Student: The target is a glycosyltransferase from Treponema.

Target sequence: MKKHAQVFMLDGVGINLEKFKAFFPEEKLALRSKYKYDSEDFIILYIAEFIPRKDHEFFIKNIPELRKQIPNLKVIMPGRGVQLKEMKILAVNLEVDDIVWFLGYRKDINLLCAISDLYVTTSRQEGLPISVIEAMASGLPIVASNIRGQTDAVVPGRNGQLYQLGNDADFVEKILALYKNPGLRAEMRKNNIEDSEKYSVDIAVEKMAEIYGECVRKNSILL

Starting minibinder: HLSLIEQAKQIYKKALKKAKPSEKKLFNEMLKFVEETEKGKTNLKDYFKRRDKLVKKGKKNLSPVSMITLYRIIALLLIELIMRKAKQ

Computed backbone of the complex, before any changes:
Amino acid sequence: MKKHAQVFMLDGVGINLEKFKAFFPEEKLALRSKYKYDSEDFIILYIAEFIPRKDHEFFIKNIPELRKQIPNLKVIMPGRGVQLKEMKILAVNLEVDDIVWFLGYRKDINLLCAISDLYVTTSRQEGLPISVIEAMASGLPIVASNIRGQTDAVVPGRNGQLYQLGNDADFVEKILALYKNPGLRAEMRKNNIEDSEKYSVDIAVEKMAEIYGECVRKNSILL
Amino acid sequence: HLSLIEQAKQIYKKALKKAKPSEKKLFNEMLKFVEETEKGKTNLKDYFKRRDKLVKKGKKNLSPVSMITLYRIIALLLIELIMRKAKQ
């Protein structure tokens, strides 16, 4: 038996599809109970480092409007980064800190995907959007910015919705369209699980390229 | 207050009383899964592999009521395994 899958798992650079498998409704409910979320919560997930390119600020500034239209809204933002403290303060100032959960660094990303209803990214620039693909493998519908990397993975109407980068009204509209249409979300879940299987090799290649690039840069510095 | 394993066994016992004879083999597989999890013989990777096999077989061979039983049992086993991993 070849060792390629074990190599990826050992480094925590996971392209293990079993890790991101879709969960049955009963598993989702049980996981929500363990994480102390209500079964009726509408949970939005954004997995990203807190850096300017990921633009958590744009997301958080739109949460007051989203909350008006989604009364059971919860937003989960795992990650660390230079902007984390600033984003916590912004959430307090906007009076949404009660529904935005800043979880810090998490290793259980697959379980966070499993309990969520929607994946949203506000990134302004992406290569291969690994967290989007991982969310799709978990069966999450996607709302993403209309930028090159995202448009390769997300087909509007099939996998999720794309909003015009920087457009608050469009961002809110695209999220509400999915919130209000559970039938469409169920269809997207099926599509996303199916479509994500095609990207498992691409995710592994992208992660290995990042590791290789770091090694080359370090050796170049020594020169 | 019932442990997650005891809850799974209780759900199993109630459902077994109503199970068709043709379902007995899969019900035995459900109980084995519960017992192996109880004994610490199952990790999360084994859980997903076995869950998928049981659900696939169940969709072919179990009534809708018995499928609900299967889904409830596997959900309890998932949480039990997560709790045990957290203690490590």
């Amino acid at each position: 038996m070849k060792k390629h899958a074990q190599v990826f798992m050992l480094d925590g650079v996971g392209i293990n599809l079993e890790k991101f498998k879709a969960f049955f409704p009963e598993e989702k409910l049980a996981l929500r109970s363990k994480y102390k979320y209500d079964s009726e919560d509408f949970i939005i997930l954004y997995i990203a480092e807190f850096i300017p390119r990921k633009d958590h600020e744009f997301f958080i500034k739109n949460i007051p409007e989203l909350r008006k239209q989604i009364p059971n809204l919860k937003v989960i933002m795992p990650g660390r980064g230079v902007q984390l403290k600033e984003m916590k303060i912004l959430a307090v100032n906007l009076e949404v800190d009660d529904i935005v959960w800043f979880l810090g660094y998490r290793k259980d990303i697959n379980l966070l995907c499993a309990i969520s209803d929607l994946y949203v990214t506000t990134s302004r620039q992406e290569g291969l959007p690994i967290s989007v693909i991982e969310a799709m493998a978990s069966g999450l519908p996607i709302v993403a910015s209309n930028i090159r990397g995202q448009t390769d993975a997300v087909v509007p109407g099939r996998n999720g919705q794309l909003y015009q980068l920087g457009n608050d009204a469009d961002f809110v509209e695209k999220i509400l369209a999915l919130y209000k249409n559970p039938g469409l979300r169920a269809e997207m879940r099926k599509n996303n699980i199916e479509d994500s299987e095609k990207y498992s090799v691409d995710i592994a290649v992208e992660k290995m390229a990042e590791i290789y690039g770091e090694c080359v840069r370090k050796n170049s510095i020594l020169l | 207050h019932l442990s997650l394993i005891e809850q799974a066994k209780q759900i199993y016992k109630k459902a077994l009383k109503k199970a068709k004879p043709s379902e007995k083999k899969l019900f035995n597989e459900m109980l084995k899964f519960v017992e192996e999890t109880e004994k610490g013989k199952t990790n999360l990777k084994d859980y997903f592999k076995r869950r998928d096999k049981l659900v696939k077989k169940g969709k072919k061979n179990l009534s809708p009521v018995s499928m609900i039983t299967l889904y409830r049992i596997i959900a309890l086993l998932l949480i039990e395994l997560i709790m045990r991993k957290a203690k490590q």

The structures and binding effects discussed here may be plausible, but all are computed rather than measured.

The first step is K45R/R51F. Binder K45 grazes target E18, while R51 lies against target F24 and forms a salt bridge with E27. What happens?

Tutor: The pair underperforms in silico, so the start remains the baseline. No reliable pose emerges. Phenylalanine cannot pair with E27's charge, a plausible cost, though K45R may contribute.

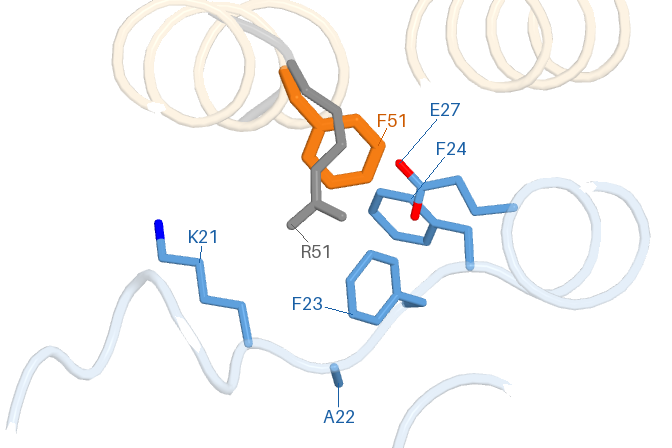
R51F overlaid on the earlier pose near target F24 and E27, with the old side chain gray, the new one orange and target residues blue. Throughout, dashed lines are the polar contacts of just the one model drawn; the text goes by what most predictions agree on, which may be fewer bonds.

Student: What about A8I, in helix 1? The alanine has no lasting target contact.

Tutor: Predicted affinity is higher, and A8I joins the baseline. Isoleucine makes no steady contact either, so the interface doesn't explain the gain.

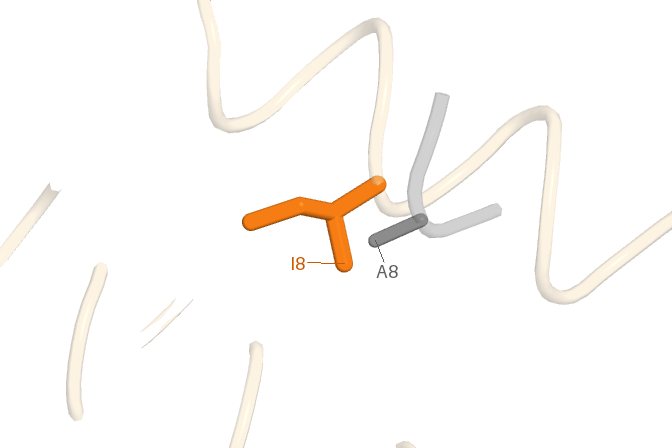
A8I, with no target residue close enough to show.

Student: Next is R51I/A75Y. Besides meeting target F24 and E27, R51 hydrogen-bonds to A22's backbone. Binder A75, in helix 4, sits against target E26 and E27.

Tutor: This is predicted to impair binding severely and is dropped. The binder's placement becomes uncertain. Isoleucine forfeits arginine's polar bonds, and tyrosine may crowd the space alanine fits; either could be responsible.

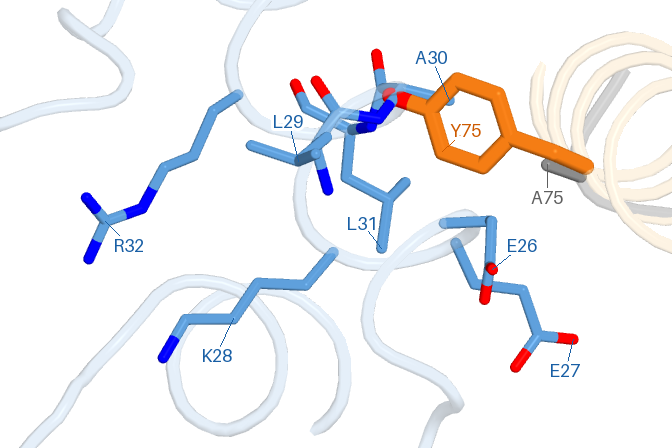
A75Y overlaid on the earlier pose near target E26, E27 and L31.

Student: And I79T alone? I79 rests on A30, L31 and K34 of a target helix.

Tutor: It is far inferior by the score, so I79 stays. The variant has no dependable pose. Threonine is probably too small and polar for a patch formed by alanine, leucine and lysine's hydrocarbon stem.

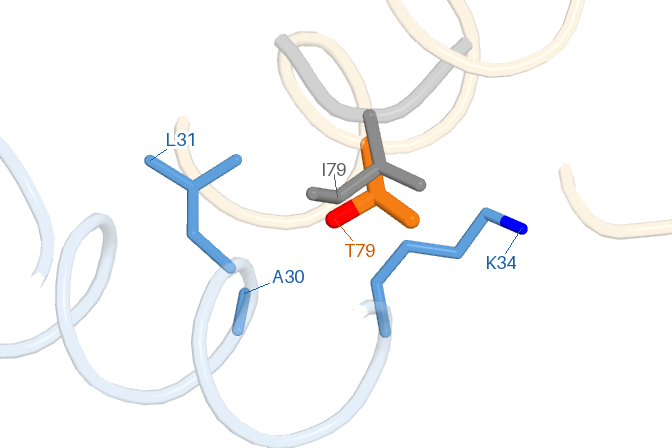
I79T beside target A30, L31 and K34.

Student: How does R72V/I74T fare? In helix 4, R72 has no steady partner and I74 only brushes target E27.

Tutor: Predicted affinity is much lower, and the baseline stands. No clear binding geometry emerges. Such sparse original contacts don't explain the loss or say which mutation causes it.

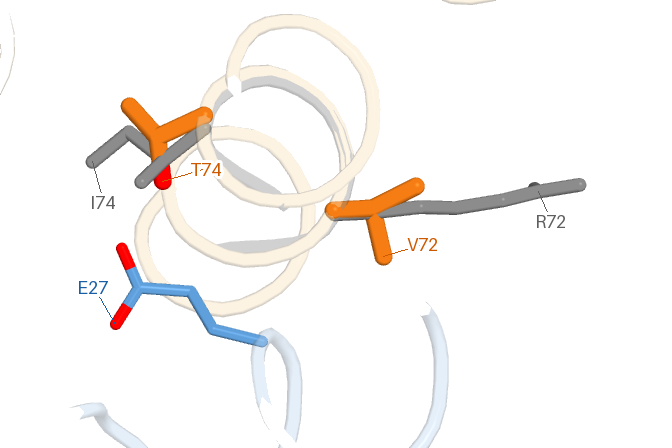
R72V/I74T overlaid on the earlier pose near target E27.

Student: K85E reverses a charge near the end of helix 4, where the lysine doesn't engage the target.

Tutor: It is predicted to stabilize the complex and is kept. Glutamate finds no steady partner either. A less positive binder might suit nearby target lysines, but that is conjecture.

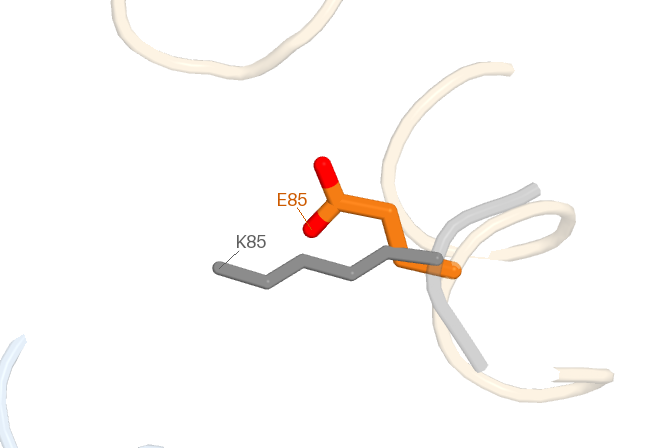
K85E, with no target residue near enough to draw.

Student: Now L31M/I74L/L78A. The binder's own L31, in helix 2, lacks target contacts. I74 touches target E27, and L78 spans target F23, E27 and L31.

Tutor: The trio underperforms badly in silico and is discarded. M31 remains uninvolved, L74 only skims target E27, and A78 retains just F23. The pose shifts: binder I79 trades target A30 for Y35, and A75 leaves target E26 and E27. Thinner packing around E27 may be the cost, though no mutation is isolated.

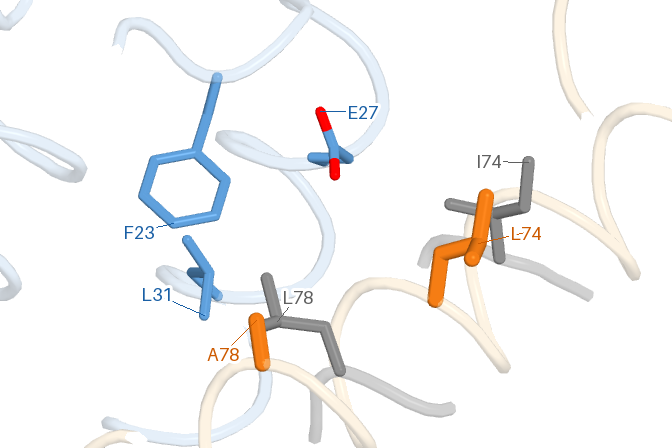
L78A and I74L beside target F23, E27 and L31.

Student: What of K45H/Y71R? K45 now forms a salt bridge with target E18, and Y71 leans on target F24 and E26.

Tutor: They are predicted to destabilize the complex greatly, so neither stays. The pose is unresolved. Mostly neutral histidine would weaken the salt bridge, and arginine may replace the aromatic ring poorly beside F24.

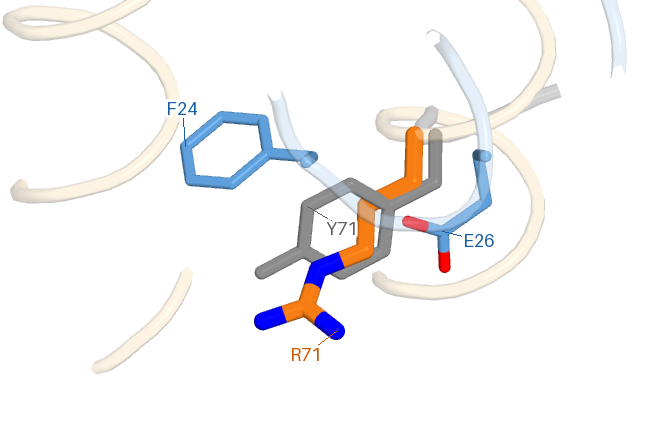
Y71R beside target F24 and E26.

Student: I68T/I82T puts two threonines in helix 4. I68 has no regular partner, while I82 touches target L111.

Tutor: This outperforms the baseline in silico and replaces it. T68 makes no steady contact, while T82 keeps target L111 and adds a hydrogen bond to K34. That hydroxyl may help, but the effects aren't separated.

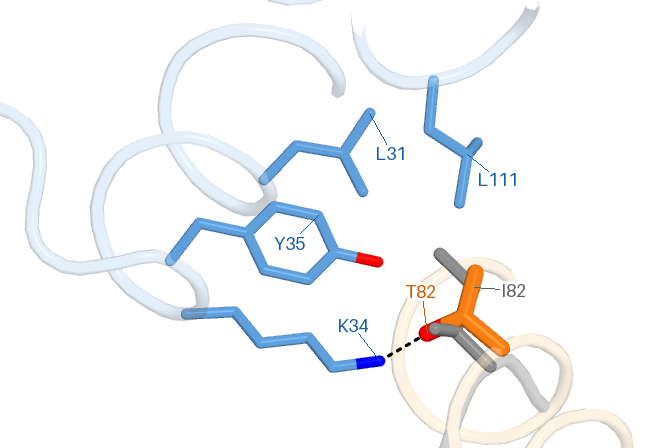
I82T among target L31, K34, Y35 and L111.

Student: Then Q7E/L78A/I79L. Q7, in helix 1, has no steady contact. L78 covers target F23, E27 and L31, and I79 covers target A30, L31 and K34.

Tutor: The combination is predicted to improve binding and carries forward. E7 forms a salt bridge with target K34, A78 keeps only F23, and L79 meets K34 and L111. The binder shifts, bringing A75 onto target L31 and L76 onto K34, while T82 loses its K34 bond. L78A also appeared in a losing combination, so its effect may depend on its neighbors, or be outweighed here by the new charge pair and packing.

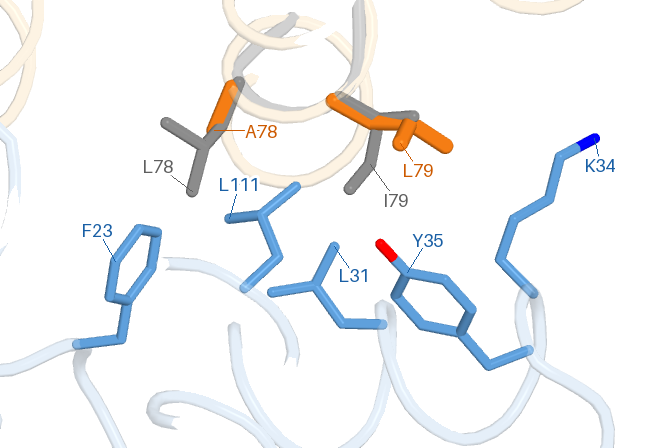
I79L and L78A near target F23, K34 and L111, with the old binder overlaid on the new pose.

Student: What about R51L/T82I? R51 holds target A22, F24 and E27. T82 now touches target D108 and L111 and hydrogen-bonds to N110.

Tutor: Predicted affinity is far lower, leaving the baseline unchanged. The variant cannot be placed reliably. Both new side chains are pure hydrocarbon, so lost polar bonds are a likely cause.

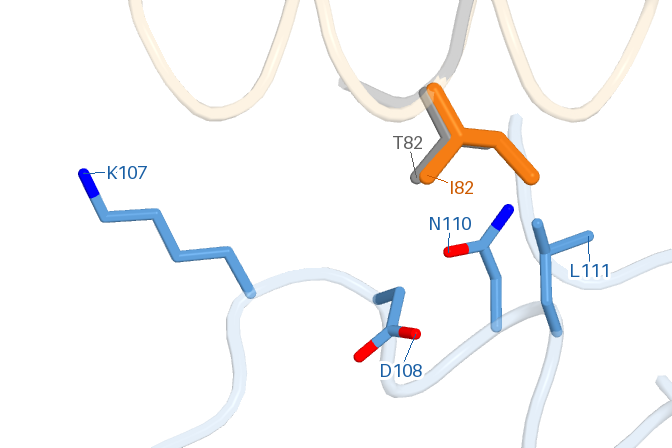
T82I overlaid on the earlier pose near target D108, N110 and L111.

Student: And L4N/P64K? L4, in helix 1, just reaches target K34; P64 has no steady contact.

Tutor: The pair is superior by the score and becomes the baseline. N4 still only grazes target K34, and binder K64 has no partner, so contacts offer no explanation. Removing proline might favor helix 4.

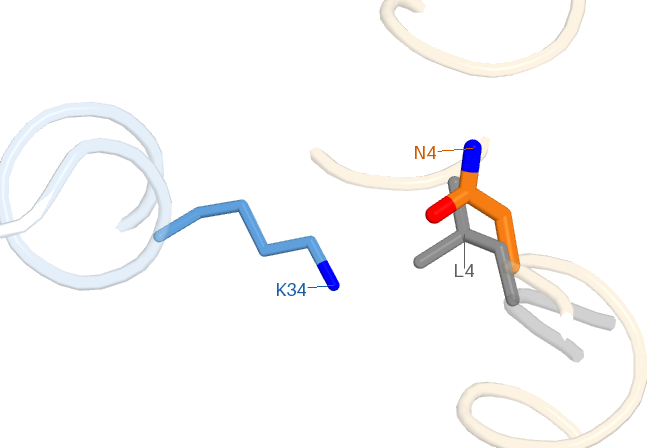
L4N near target K34.

Student: L44E/Y47R/I74K adds three charges. L44 touches target K19, Y47 hydrogen-bonds to target E27, and I74 lies against that same glutamate.

Tutor: It underperforms heavily in silico and is set aside. No trustworthy pose results. The charges look complementary, but burying them may cost more than pairing repays.

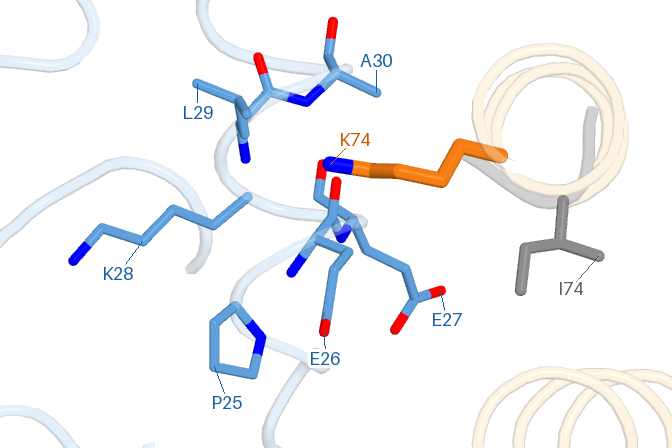
I74K overlaid on the earlier pose near target E26 and E27.

Student: Next, F48E/A86Y. F48, in helix 3, lies across target loop residues K19, K21 and F23, and A86 touches target K107.

Tutor: This is predicted to impair binding sharply and isn't kept. E48 forms a salt bridge with target K21 but loses K19 and F23. Y86 hydrogen-bonds to target K19 and K107's backbone. Lost aromatic packing may outweigh those gains, though tyrosine could carry its own cost.

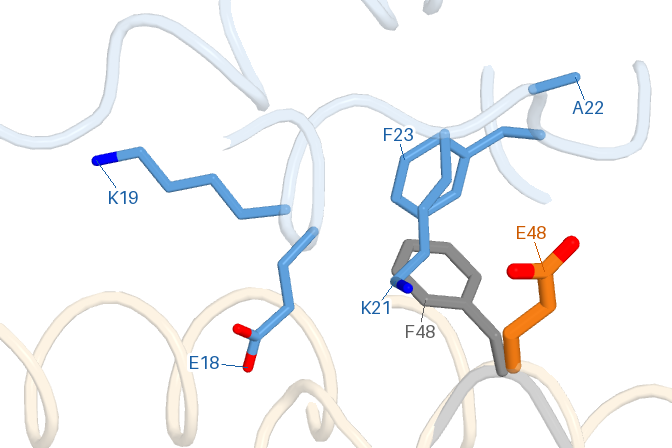
F48E beside target K19, K21 and F23.

Student: What does F48D do alone, replacing the same ring on that loop?

Tutor: It is far inferior by the score, so F48 remains. Aspartate likewise pairs with target K21 and gives up K19 and F23. This isolates the position and suggests that a salt bridge cannot replace the ring's broad nonpolar surface.

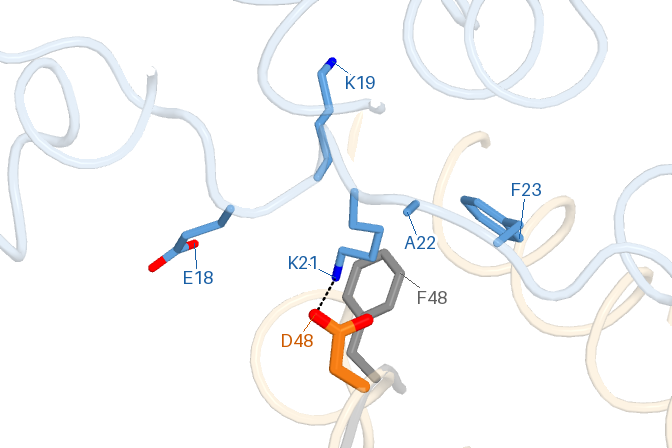
F48D beside target K19, K21 and F23.

Student: How about I8A/R72A/I74T? I8 has no target partner, R72 brushes target A30, and I74 rests on target E27.

Tutor: Predicted affinity is about unchanged, and the baseline is retained. Neither alanine makes steady contact. T74 hydrogen-bonds to target E27 as binder Y47 loses that bond, perhaps an even exchange, and binder K45 gains a salt bridge with target D202. Threonine at 74 is thus tolerable in this setting, despite the R72V/I74T result.

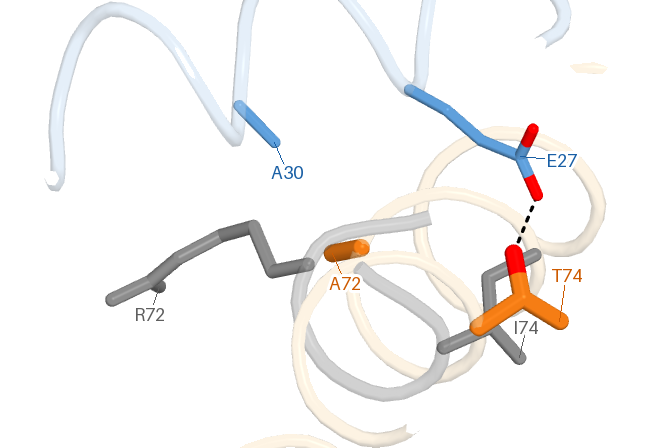
I74T and R72A near target E27 and A30.

Student: Consider R51K/T82Y/M83N. R51 engages target A22, F24 and E27; T82 meets target D108, N110 and L111; M83 also touches D108.

Tutor: The set is predicted to destabilize the complex markedly and is rejected. Its pose is uncertain. Lysine keeps the charge but may not reproduce arginine's hydrogen bonds, tyrosine may be too bulky, and asparagine may lose methionine's packing.

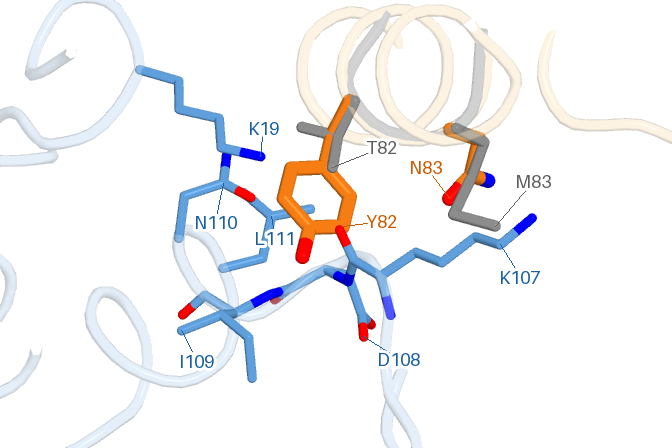
T82Y and M83N overlaid on the earlier pose near target D108, N110 and L111.

Student: And I74P/L79I? I74 contacts target E27, and L79 contacts target K34 and L111.

Tutor: It underperforms by a wide margin in silico, so the baseline holds. P74 loses target E27, and binder F48 loses K19, although I79 adds target L31 and Y35. Proline plausibly distorts helix 4, and isoleucine served at 79 earlier, but neither is tested alone here.

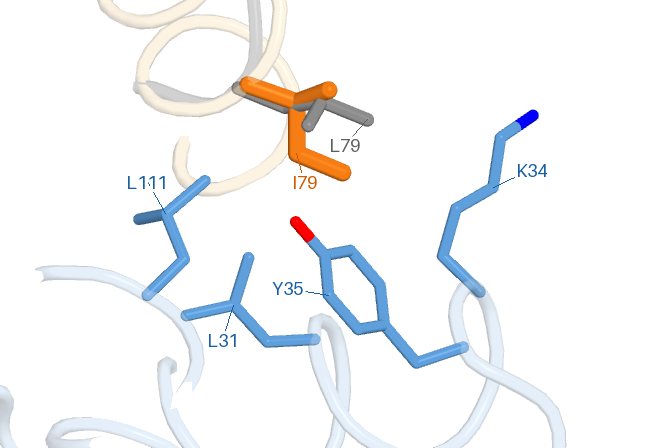
L79I among target L31, K34, Y35 and L111.

Student: Which design comes out best overall?

Tutor: The one carrying L4N/Q7E/A8I/P64K/I68T/L78A/I79L/I82T/K85E. It is far superior to the start by the score, with a confidently predicted interface.

Final sequence: HLSNIEEIKQIYKKALKKAKPSEKKLFNEMLKFVEETEKGKTNLKDYFKRRDKLVKKGKKNLSKVSMTTLYRIIALLALELTMREAKQ

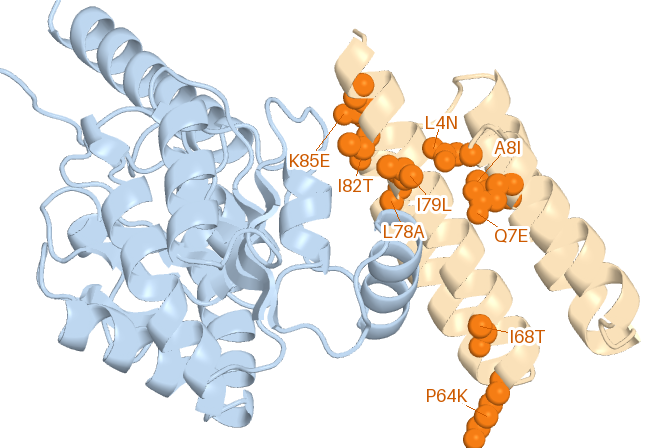
The final complex, with the target pale blue, the binder pale orange and side chains that differ from the start as orange spheres.

Student: What does this target want from a binder?

Tutor: The predictions favor an interface carried by binder helices 3 and 4. The clearest preferences are an aromatic ring at 48, across target K19, K21 and F23, and a sizeable aliphatic residue at 79, beside target K34.

Evidence from combined mutations favors arginine at 51, linking target A22, F24 and E27, with tyrosines at 47 and 71 meeting E27 and F24 respectively. It also supports a small residue at 75, threonine at 82 near target N110 and L111, and glutamate at 7 opposite target K34. Alanine at 78 and threonine at 74 are acceptable only in some combinations.

The predictions argue against acids at 48 and threonine at 79 and, less directly, against replacing R51, adding bulk at 75 or 82, introducing positive charges at 47, 71 or 74, or putting proline at 74. Polar bonds appear most useful when the nonpolar packing around them is preserved.